# Reading a nanobody interface on a Dyella DUF2845 protein

How can a binder grip a surface where greasy isoleucines and valines lie among charged lysines, arginines and glutamates, mostly on β-strands? It must cover the nonpolar patches without leaving polar groups stranded. That is the problem posed by this DUF2845 domain-containing protein from an unclassified Dyella.

Target sequence, possibly one domain of the protein: MRRLVLMSVLALASVAAHAASTLRIGSQVLTVGESASRAIQLLGEPSFKEPIETRHGGYVGQRWQYQRENSQVTTLTVIGGKVTKIEELSN

Starting nanobody (VHH): QVQLQESGGGLVQPGGSLRLSCAASGSISSDHIWGWYRQAPGKQREPVAISAPGGNNIYAEPVKGRFTISRDNAQNKVYLQMNSLKPEDTAVYYCWLLEDGSTTASWGQGTQVTVSS

The predicted pose of the binder on its target:
């Protein structure tokens, strides 16, 4: 329900989640393969953490969501202490 | 739900090689994250290798330079080439797959790798 409302608000722009190998943060860059500690150094604590588990409850990693300016969201997939995926929802 | 089946484990001498395979049911996207974990007796599971989107491969330090993860999206498979094997690599190796946008990973049954004289 809420996801549909959010997508409706963004329908006037071509909105897509984009997987990228890098994320620019001012003059700094976060790159896939870097440590979770580096991500915290650059972005701070995430707004929201969500565990990634197997169907039987085995821990795999986490998704870290960052509320950015203008209602933009950056999501990091953190597995084994490393950033494995960077997704940006723009516009 | 995607189901995973590992194969290629076995007994090998130190210095030897093995290639593990993991086959998935259903179509696999380039946006999926695949990986391998391992668990030795009496130890916690530990990450081994991750095939991330964009051709990004990530390795745990103990295996860097010796193991290579790869994927074949057309055949819905991921592989782990293990070279220069050591007794410390003895473990059950599990394949896992995380679909794009999911917080629930698929997990295989595991394949035993034993490195012993």
């Amino acid at each position: 329900m809420r996801r549909l409302v959010l997508m409706s608000v963004l329908a006037l722009a071509s909105v897509a989640a984009h997987a990228a190998s890098t994320l620019r943060i001012g003059s700094q860059v976060l790159t896939v393969g870097e440590s979770a500690s580096r991500a915290i150094q650059l972005l701070g604590e995430p707004s929201f953490k969500e565990p990634i588990e197997t169907r039987h409850g085995g821990y795999v990693g986490q998704r870290w969501q960052y509320q950015r300016e203008n209602s933009q969201v950056t999501t990091l997939t953190v597995i084994g202490g490393k950033v494995t995926k960077i997704e940006e929802l723009s516009n | 739900q995607v189901q995973l089946q590992e194969s290629g484990g076995g007994l090998v001498q130190p210095g030897g090689s093995l290639r593990l395979s993991c086959a998935a049911s259903g179509s696999i996207s380039s946006d999926h994250i695949w990986g391998w974990y391992r668990q030795a007796p009496g130890k916690q599971r530990e990450p081994v290798a991750i095939s991330a989107p964009g051709g990004n491969n990530i390795y745990a330090e103990p295996v860097k330079g010796r193991f290579t993860i790869s994927r074949d999206n057309a055949q819905n498979k991921v592989y782990l080439q293990m070279n220069s094997l050591k007794p410390e690599d003895t473990a059950v190796y599990y394949c896992w797959l995380l679909e794009d946008g999911s917080t629930t990973a698929s997990w295989g049954q595991g394949t035993q790798v034993t490195v012993s004289s």

All structures here are models, and every verdict on binding is computed rather than measured. Numbering runs sequentially along each chain, not by an antibody scheme. Mutations are always in the nanobody, and each mutant is compared with the current lead, initially the starting design.

## L98H and D100R

Q: Are these CDR3 mutations predicted to harm or help the complex?

A: They harm it greatly, and no reliable pose emerges. L98 rests on target I52, while D100 forms a salt bridge with target K85, close to target E87. A more polar ring and a reversed charge could each be responsible.

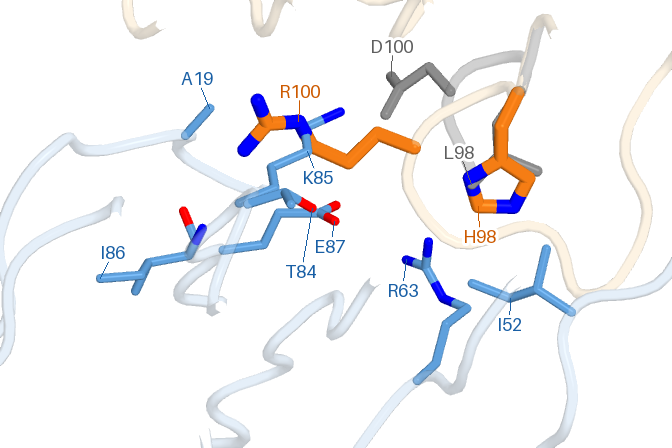
L98H and D100R overlaid on the earlier pose near target I52, K85 and E87, with old side chains gray, new ones orange and target residues blue. Here and below, any dashes link polar atoms that lie close in one sampled model; the discussion ignores those that don't recur across predictions.

## T103G

Q: Is T103G expected to bind worse than the current lead?

A: Yes, worse. In CDR3, T103 touches target E50 and pairs backbones with target E53. The mutant has no dependable pose, perhaps because glycine removes the packing and loosens the paired backbone.

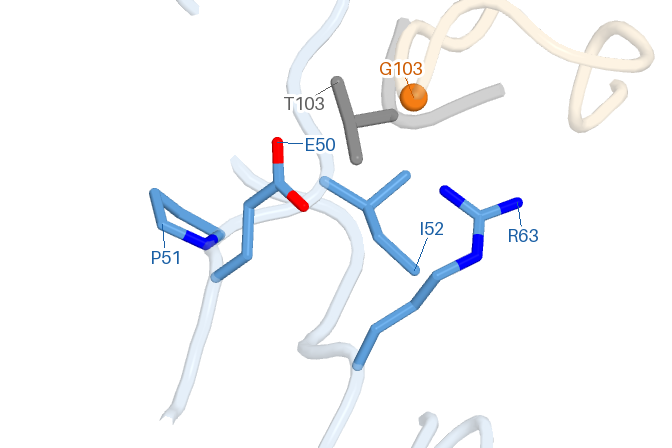
T103G beside target E50, I52 and R63.

## G54L

Q: Is G54L worth pursuing for binding?

A: Yes, it is predicted to bind better and becomes the current lead. This CDR2 glycine makes no lasting contact, whereas leucine reaches target A19 and A20. Covering their methyl groups apparently outweighs binder W96 losing target V60.

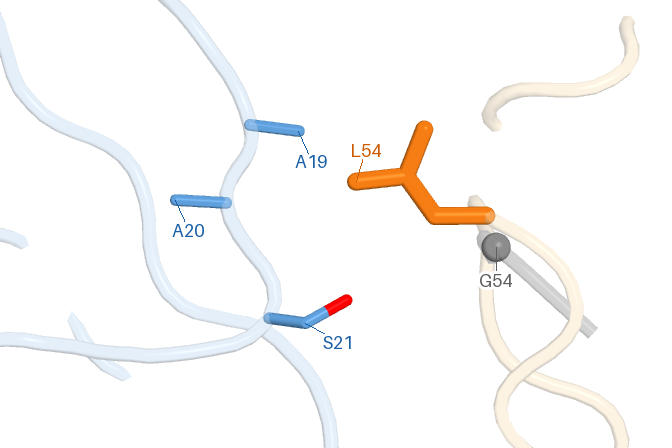
G54L beside target A19, A20 and S21.

## N56D

Q: Does N56D harm or help the modelled complex?

A: It harms it. N56 in CDR2 hydrogen-bonds to target S21 and lies against target V32; aspartate keeps neither contact. It is charged and lacks the amide's hydrogen-bond donor, which may explain why small packing gains elsewhere do not compensate.

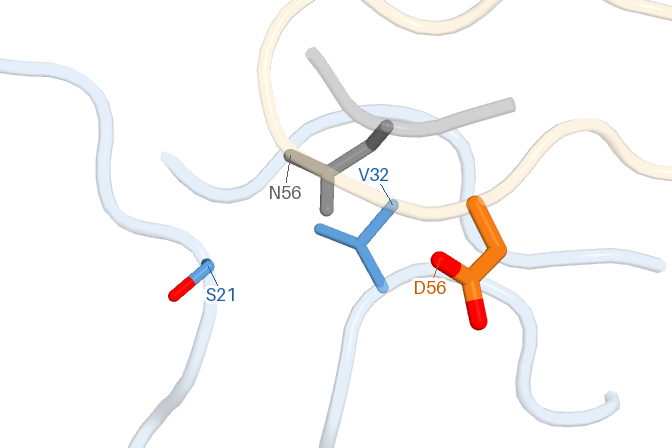
N56D beside target S21 and V32.

## N57T and T103L

Q: Is this mutant predicted to bind worse?

A: No, better, so both mutations are carried forward. L103 retains the contacts with target E50 and E53 and adds packing on target R63, which also gains a hydrogen bond from binder G101's backbone. Leucine plausibly suits the carbon stems of these charged residues. Position 57 in CDR2 has no stable contact either way, but an indirect contribution remains possible.

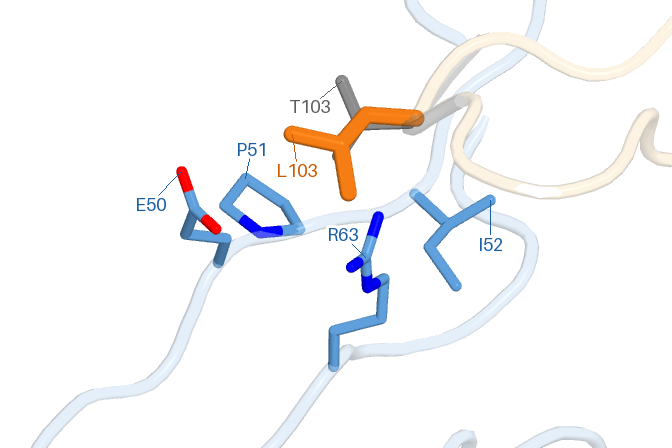
T103L beside target E50, I52 and R63.

## P53L

Q: Do the predictions make P53L worth pursuing?

A: No, it binds far worse in the model and has no trustworthy pose. P53 packs against target K85, and its rigid ring may hold CDR2 in a shape that leucine cannot maintain.

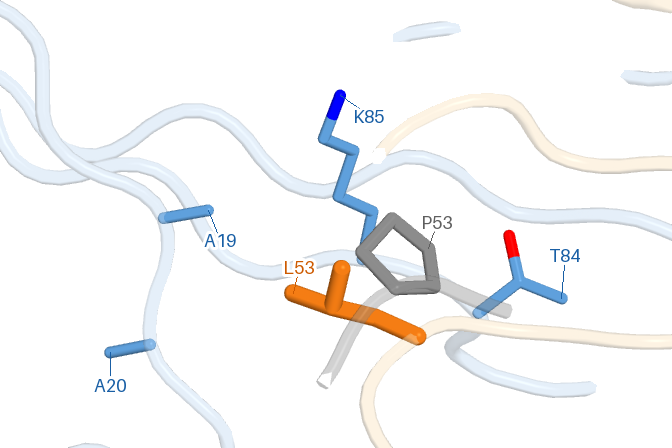
P53L beside target A19, T84 and K85.

## I50V and N56S

Q: Are these CDR2 mutations computed to harm or help?

A: They do considerable harm. I50 spans target I79 and T84, but valine reaches only T84. Serine loses N56's hydrogen bond to target S21 and merely grazes target V32. Both side chains seem too short, though their effects cannot be separated.

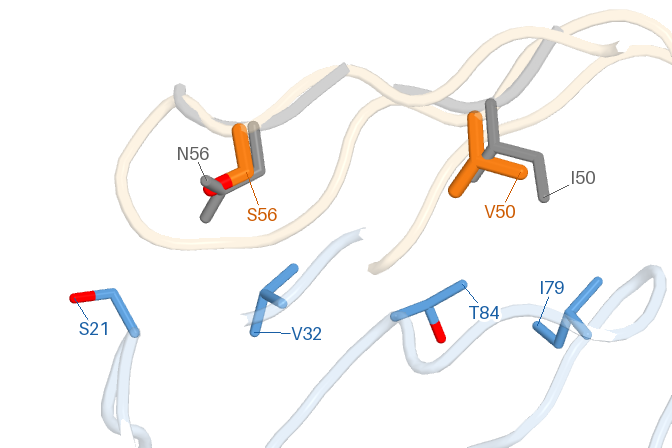
I50V and N56S beside target S21, V32, I79 and T84.

## I33R

Q: Is I33R expected to bind worse than the current lead?

A: Yes, far worse, with no settled pose. I33 in CDR1 lies against target T77 and K85. Arginine probably misfits by bringing a long, positive side chain into a packing site beside a lysine.

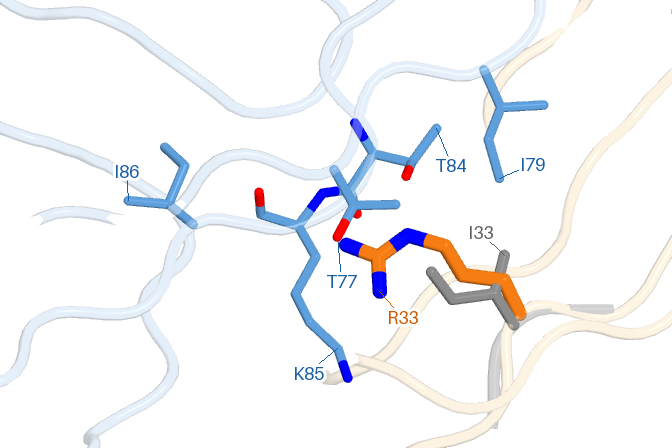
I33R overlaid on the earlier pose near target T77, I79 and K85.

## L103Y

Q: Is L103Y worth pursuing for binding?

A: No, predicted binding is worse. Tyrosine keeps leucine's contacts with target E50, E53 and R63, while the loop's hydrogen bond to R63 shifts from binder G101 to S102. The contacts do not explain the decline.

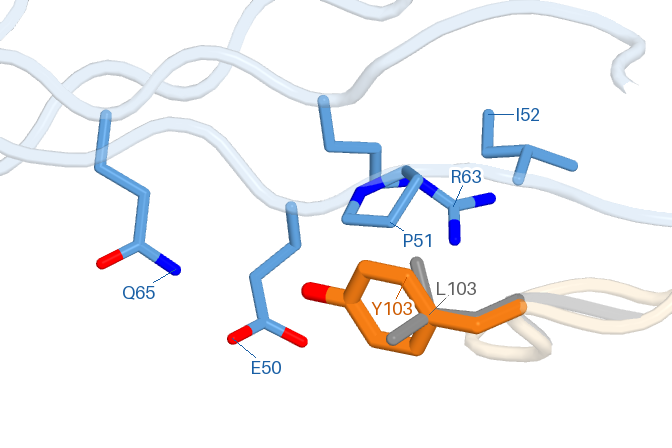
L103Y beside target E50, R63 and Q65.

## D31N and I33L

Q: Do these CDR1 mutations harm or help the modelled complex?

A: They help, and the mutant becomes the current lead. N31 preserves the backbone hydrogen bond to target K85. L33 keeps target T77 and K85 and adds T84. Framework Y37 gains packing on target V60 and I79, and P47 on I79. This suggests snugger seating, but neither mutation can take sole credit.

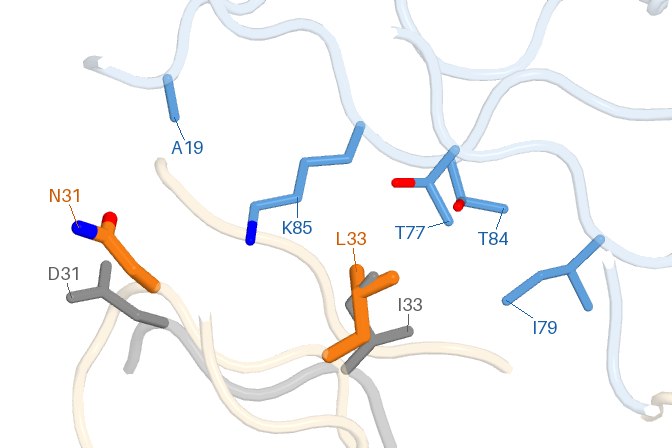
I33L and D31N beside target T77, T84 and K85.

## N56L and L103T

Q: Is this mutant predicted to bind worse?

A: Yes, much worse, and its pose is uncertain. Leucine's side chain cannot reproduce N56's hydrogen bond to target S21, and threonine removes the longer side chain that reaches target R63. Either could contribute.

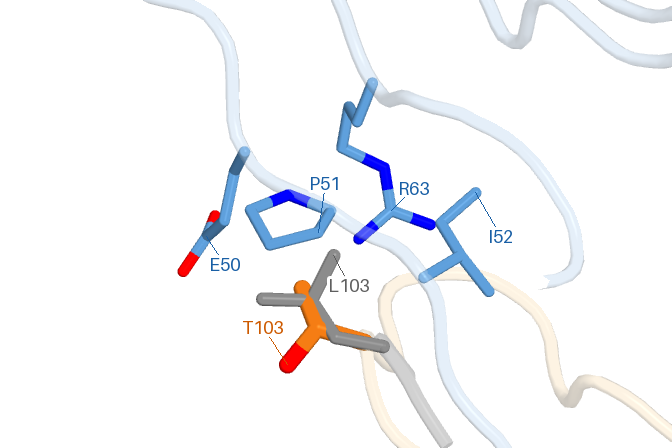
L103T beside target E50, I52 and R63.

## L98M and S102F

Q: Is this CDR3 pair worth pursuing?

A: No, it is expected to bind worse. M98 keeps target I52 and adds R63, but F102 loses the backbone hydrogen bond to R63 and finds no partner. Binder Y37 also loses its packing on target V60 and I79. The losses appear to outweigh methionine's extra reach.

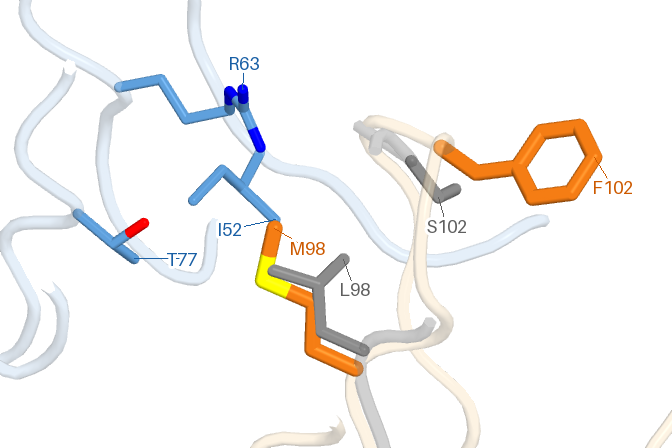
L98M and S102F beside target I52, R63 and T77.

## P53A and T104N

Q: Are P53A and T104N predicted to harm or help?

A: They harm the complex badly. P53 touches target A19 and K85 in the current lead; alanine keeps only K85. In CDR3, asparagine gives up T104's packing on target R55 and just brushes target E53. Both loops lose contacts, so blame is unresolved.

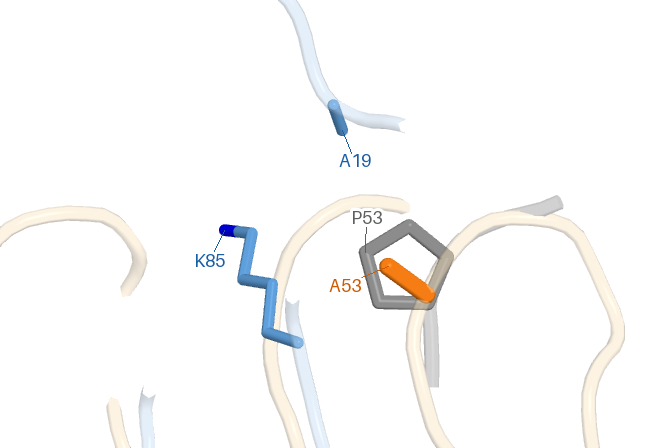
P53A beside target A19 and K85.

## S102E

Q: Is S102E worse at binding in the model?

A: No, the two are comparable, and the current lead stays. The backbone hydrogen bond to target R63 gives way to a glancing contact. Despite the opposite charges, no salt bridge forms.

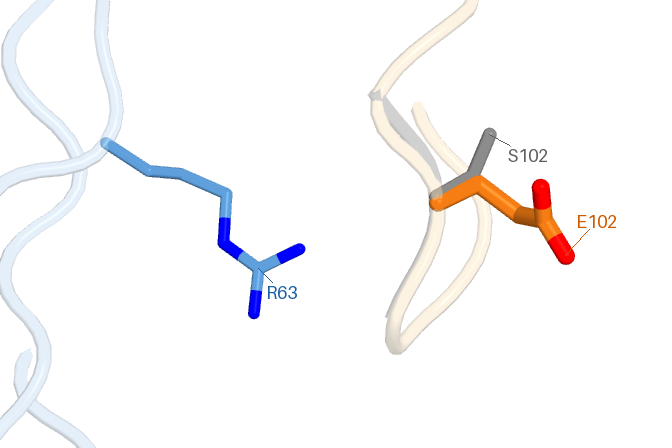
S102E beside target R63.

## P53V and A105L

Q: Is this mutant worth pursuing for binding?

A: No, it is predicted to bind far worse. V53 keeps target K85 but loses A19. In CDR3, L105 packs against target I52, E53, T54 and V60, yet loses alanine's backbone pairing with E53. Binder N31's hydrogen bond to target K85 also disappears. Leucine may pry the backbones apart, although losing proline could suffice.

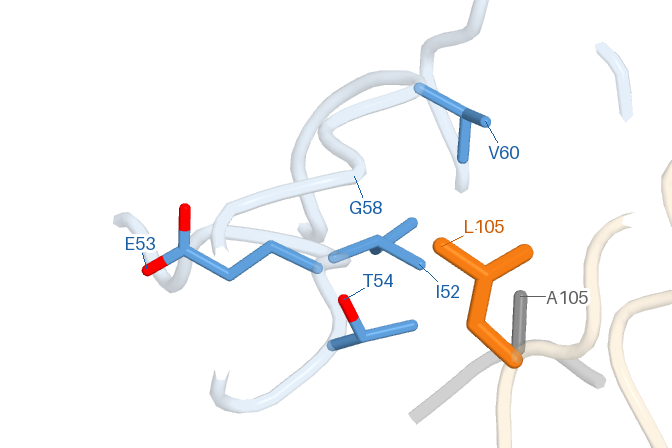
A105L beside target I52, E53, T54 and V60.

## L103T and T104I

Q: Do L103T and T104I harm or help the modelled complex?

A: Neither; they are roughly neutral and are not kept. T103 retains target E50 and E53 but loses R63, as does binder S102. I104 packs on target R55 just as threonine does. Unless isoleucine is compensating, L103T costs little, pointing to N56L as the likelier problem in the earlier pair.

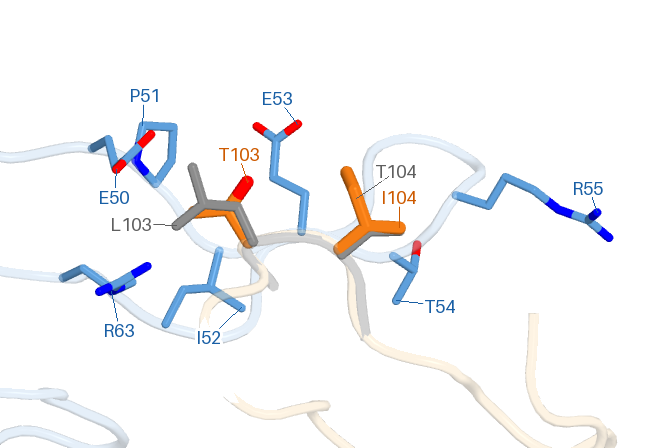
L103T and T104I beside target E50, E53, R55 and R63.

## P53F and T104K

Q: Is this mutant expected to bind worse?

A: Yes, far worse. F53 keeps target A19 and K85, adds A20 and pairs backbones with target T84, but binder L33 loses both T84 and K85. K104 leaves target R55, possibly repelled by its charge, and only skims target E53 and T54. Either mutation may be responsible.

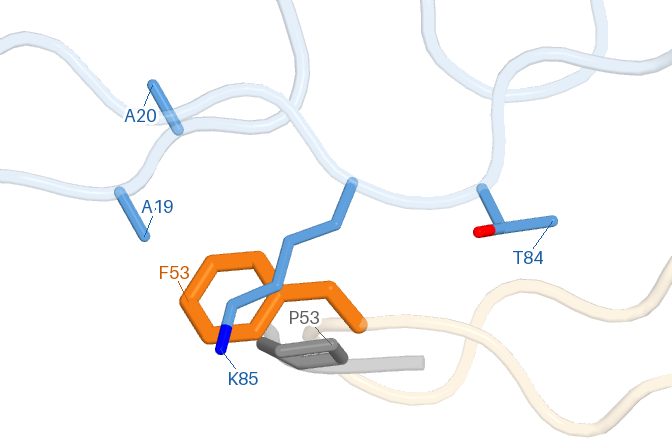
P53F beside target A19, A20, T84 and K85.

## L103W

Q: Is L103W worth pursuing for binding?

A: No, computed binding is worse. Tryptophan preserves the contacts with target E50, E53 and R63, but binder Y37 loses target I79 and binder Y59 loses its backbone hydrogen bond to target K82. With tyrosine also faring poorly, large rings may subtly disturb the seating.

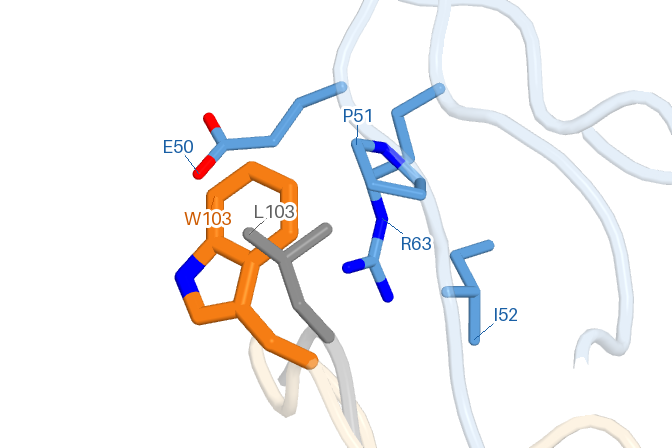
L103W beside target E50, I52 and R63.

## The final design

The best design carries D31N, I33L, G54L, N57T and T103L. It has a confidently modelled interface and is predicted to bind far better than the start.

Final sequence: QVQLQESGGGLVQPGGSLRLSCAASGSISSNHLWGWYRQAPGKQREPVAISAPLGNTIYAEPVKGRFTISRDNAQNKVYLQMNSLKPEDTAVYYCWLLEDGSLTASWGQGTQVTVSS

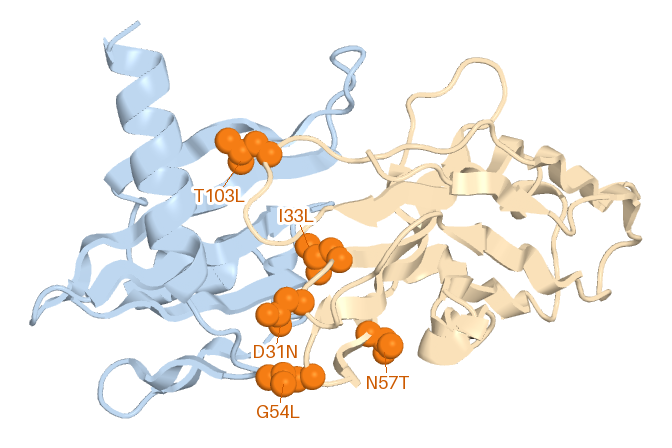
The final complex, with the target pale blue, the nanobody pale orange and side chains that differ from the start as orange spheres.

## What this target wants

The predictions favor medium-sized aliphatic side chains: leucine at binder 54 by target A20, at 33 across target T77, T84 and K85, and at 103 along target E50 and R63, where threonine may also serve. Only the gain at 54 is isolated. Binder Y37, P47, I50 and W96 cover target I79, and L98 covers target I52.

They also favor keeping the polar anchors: binder N56 to target S21, D100 to target K85, and the backbones of 103 and 105 to target E53. Proline looks best at binder 53, since every mutant replacing it fares far worse, though only P53L is tested alone. Threonine or isoleucine at 104 maintains packing on target R55.

The predictions argue against arginine at binder 33, glycine or large aromatics at 103, and replacing N56. Extra packing appears to be a poor trade when it comes with the loss of established hydrogen bonds or neighboring contacts.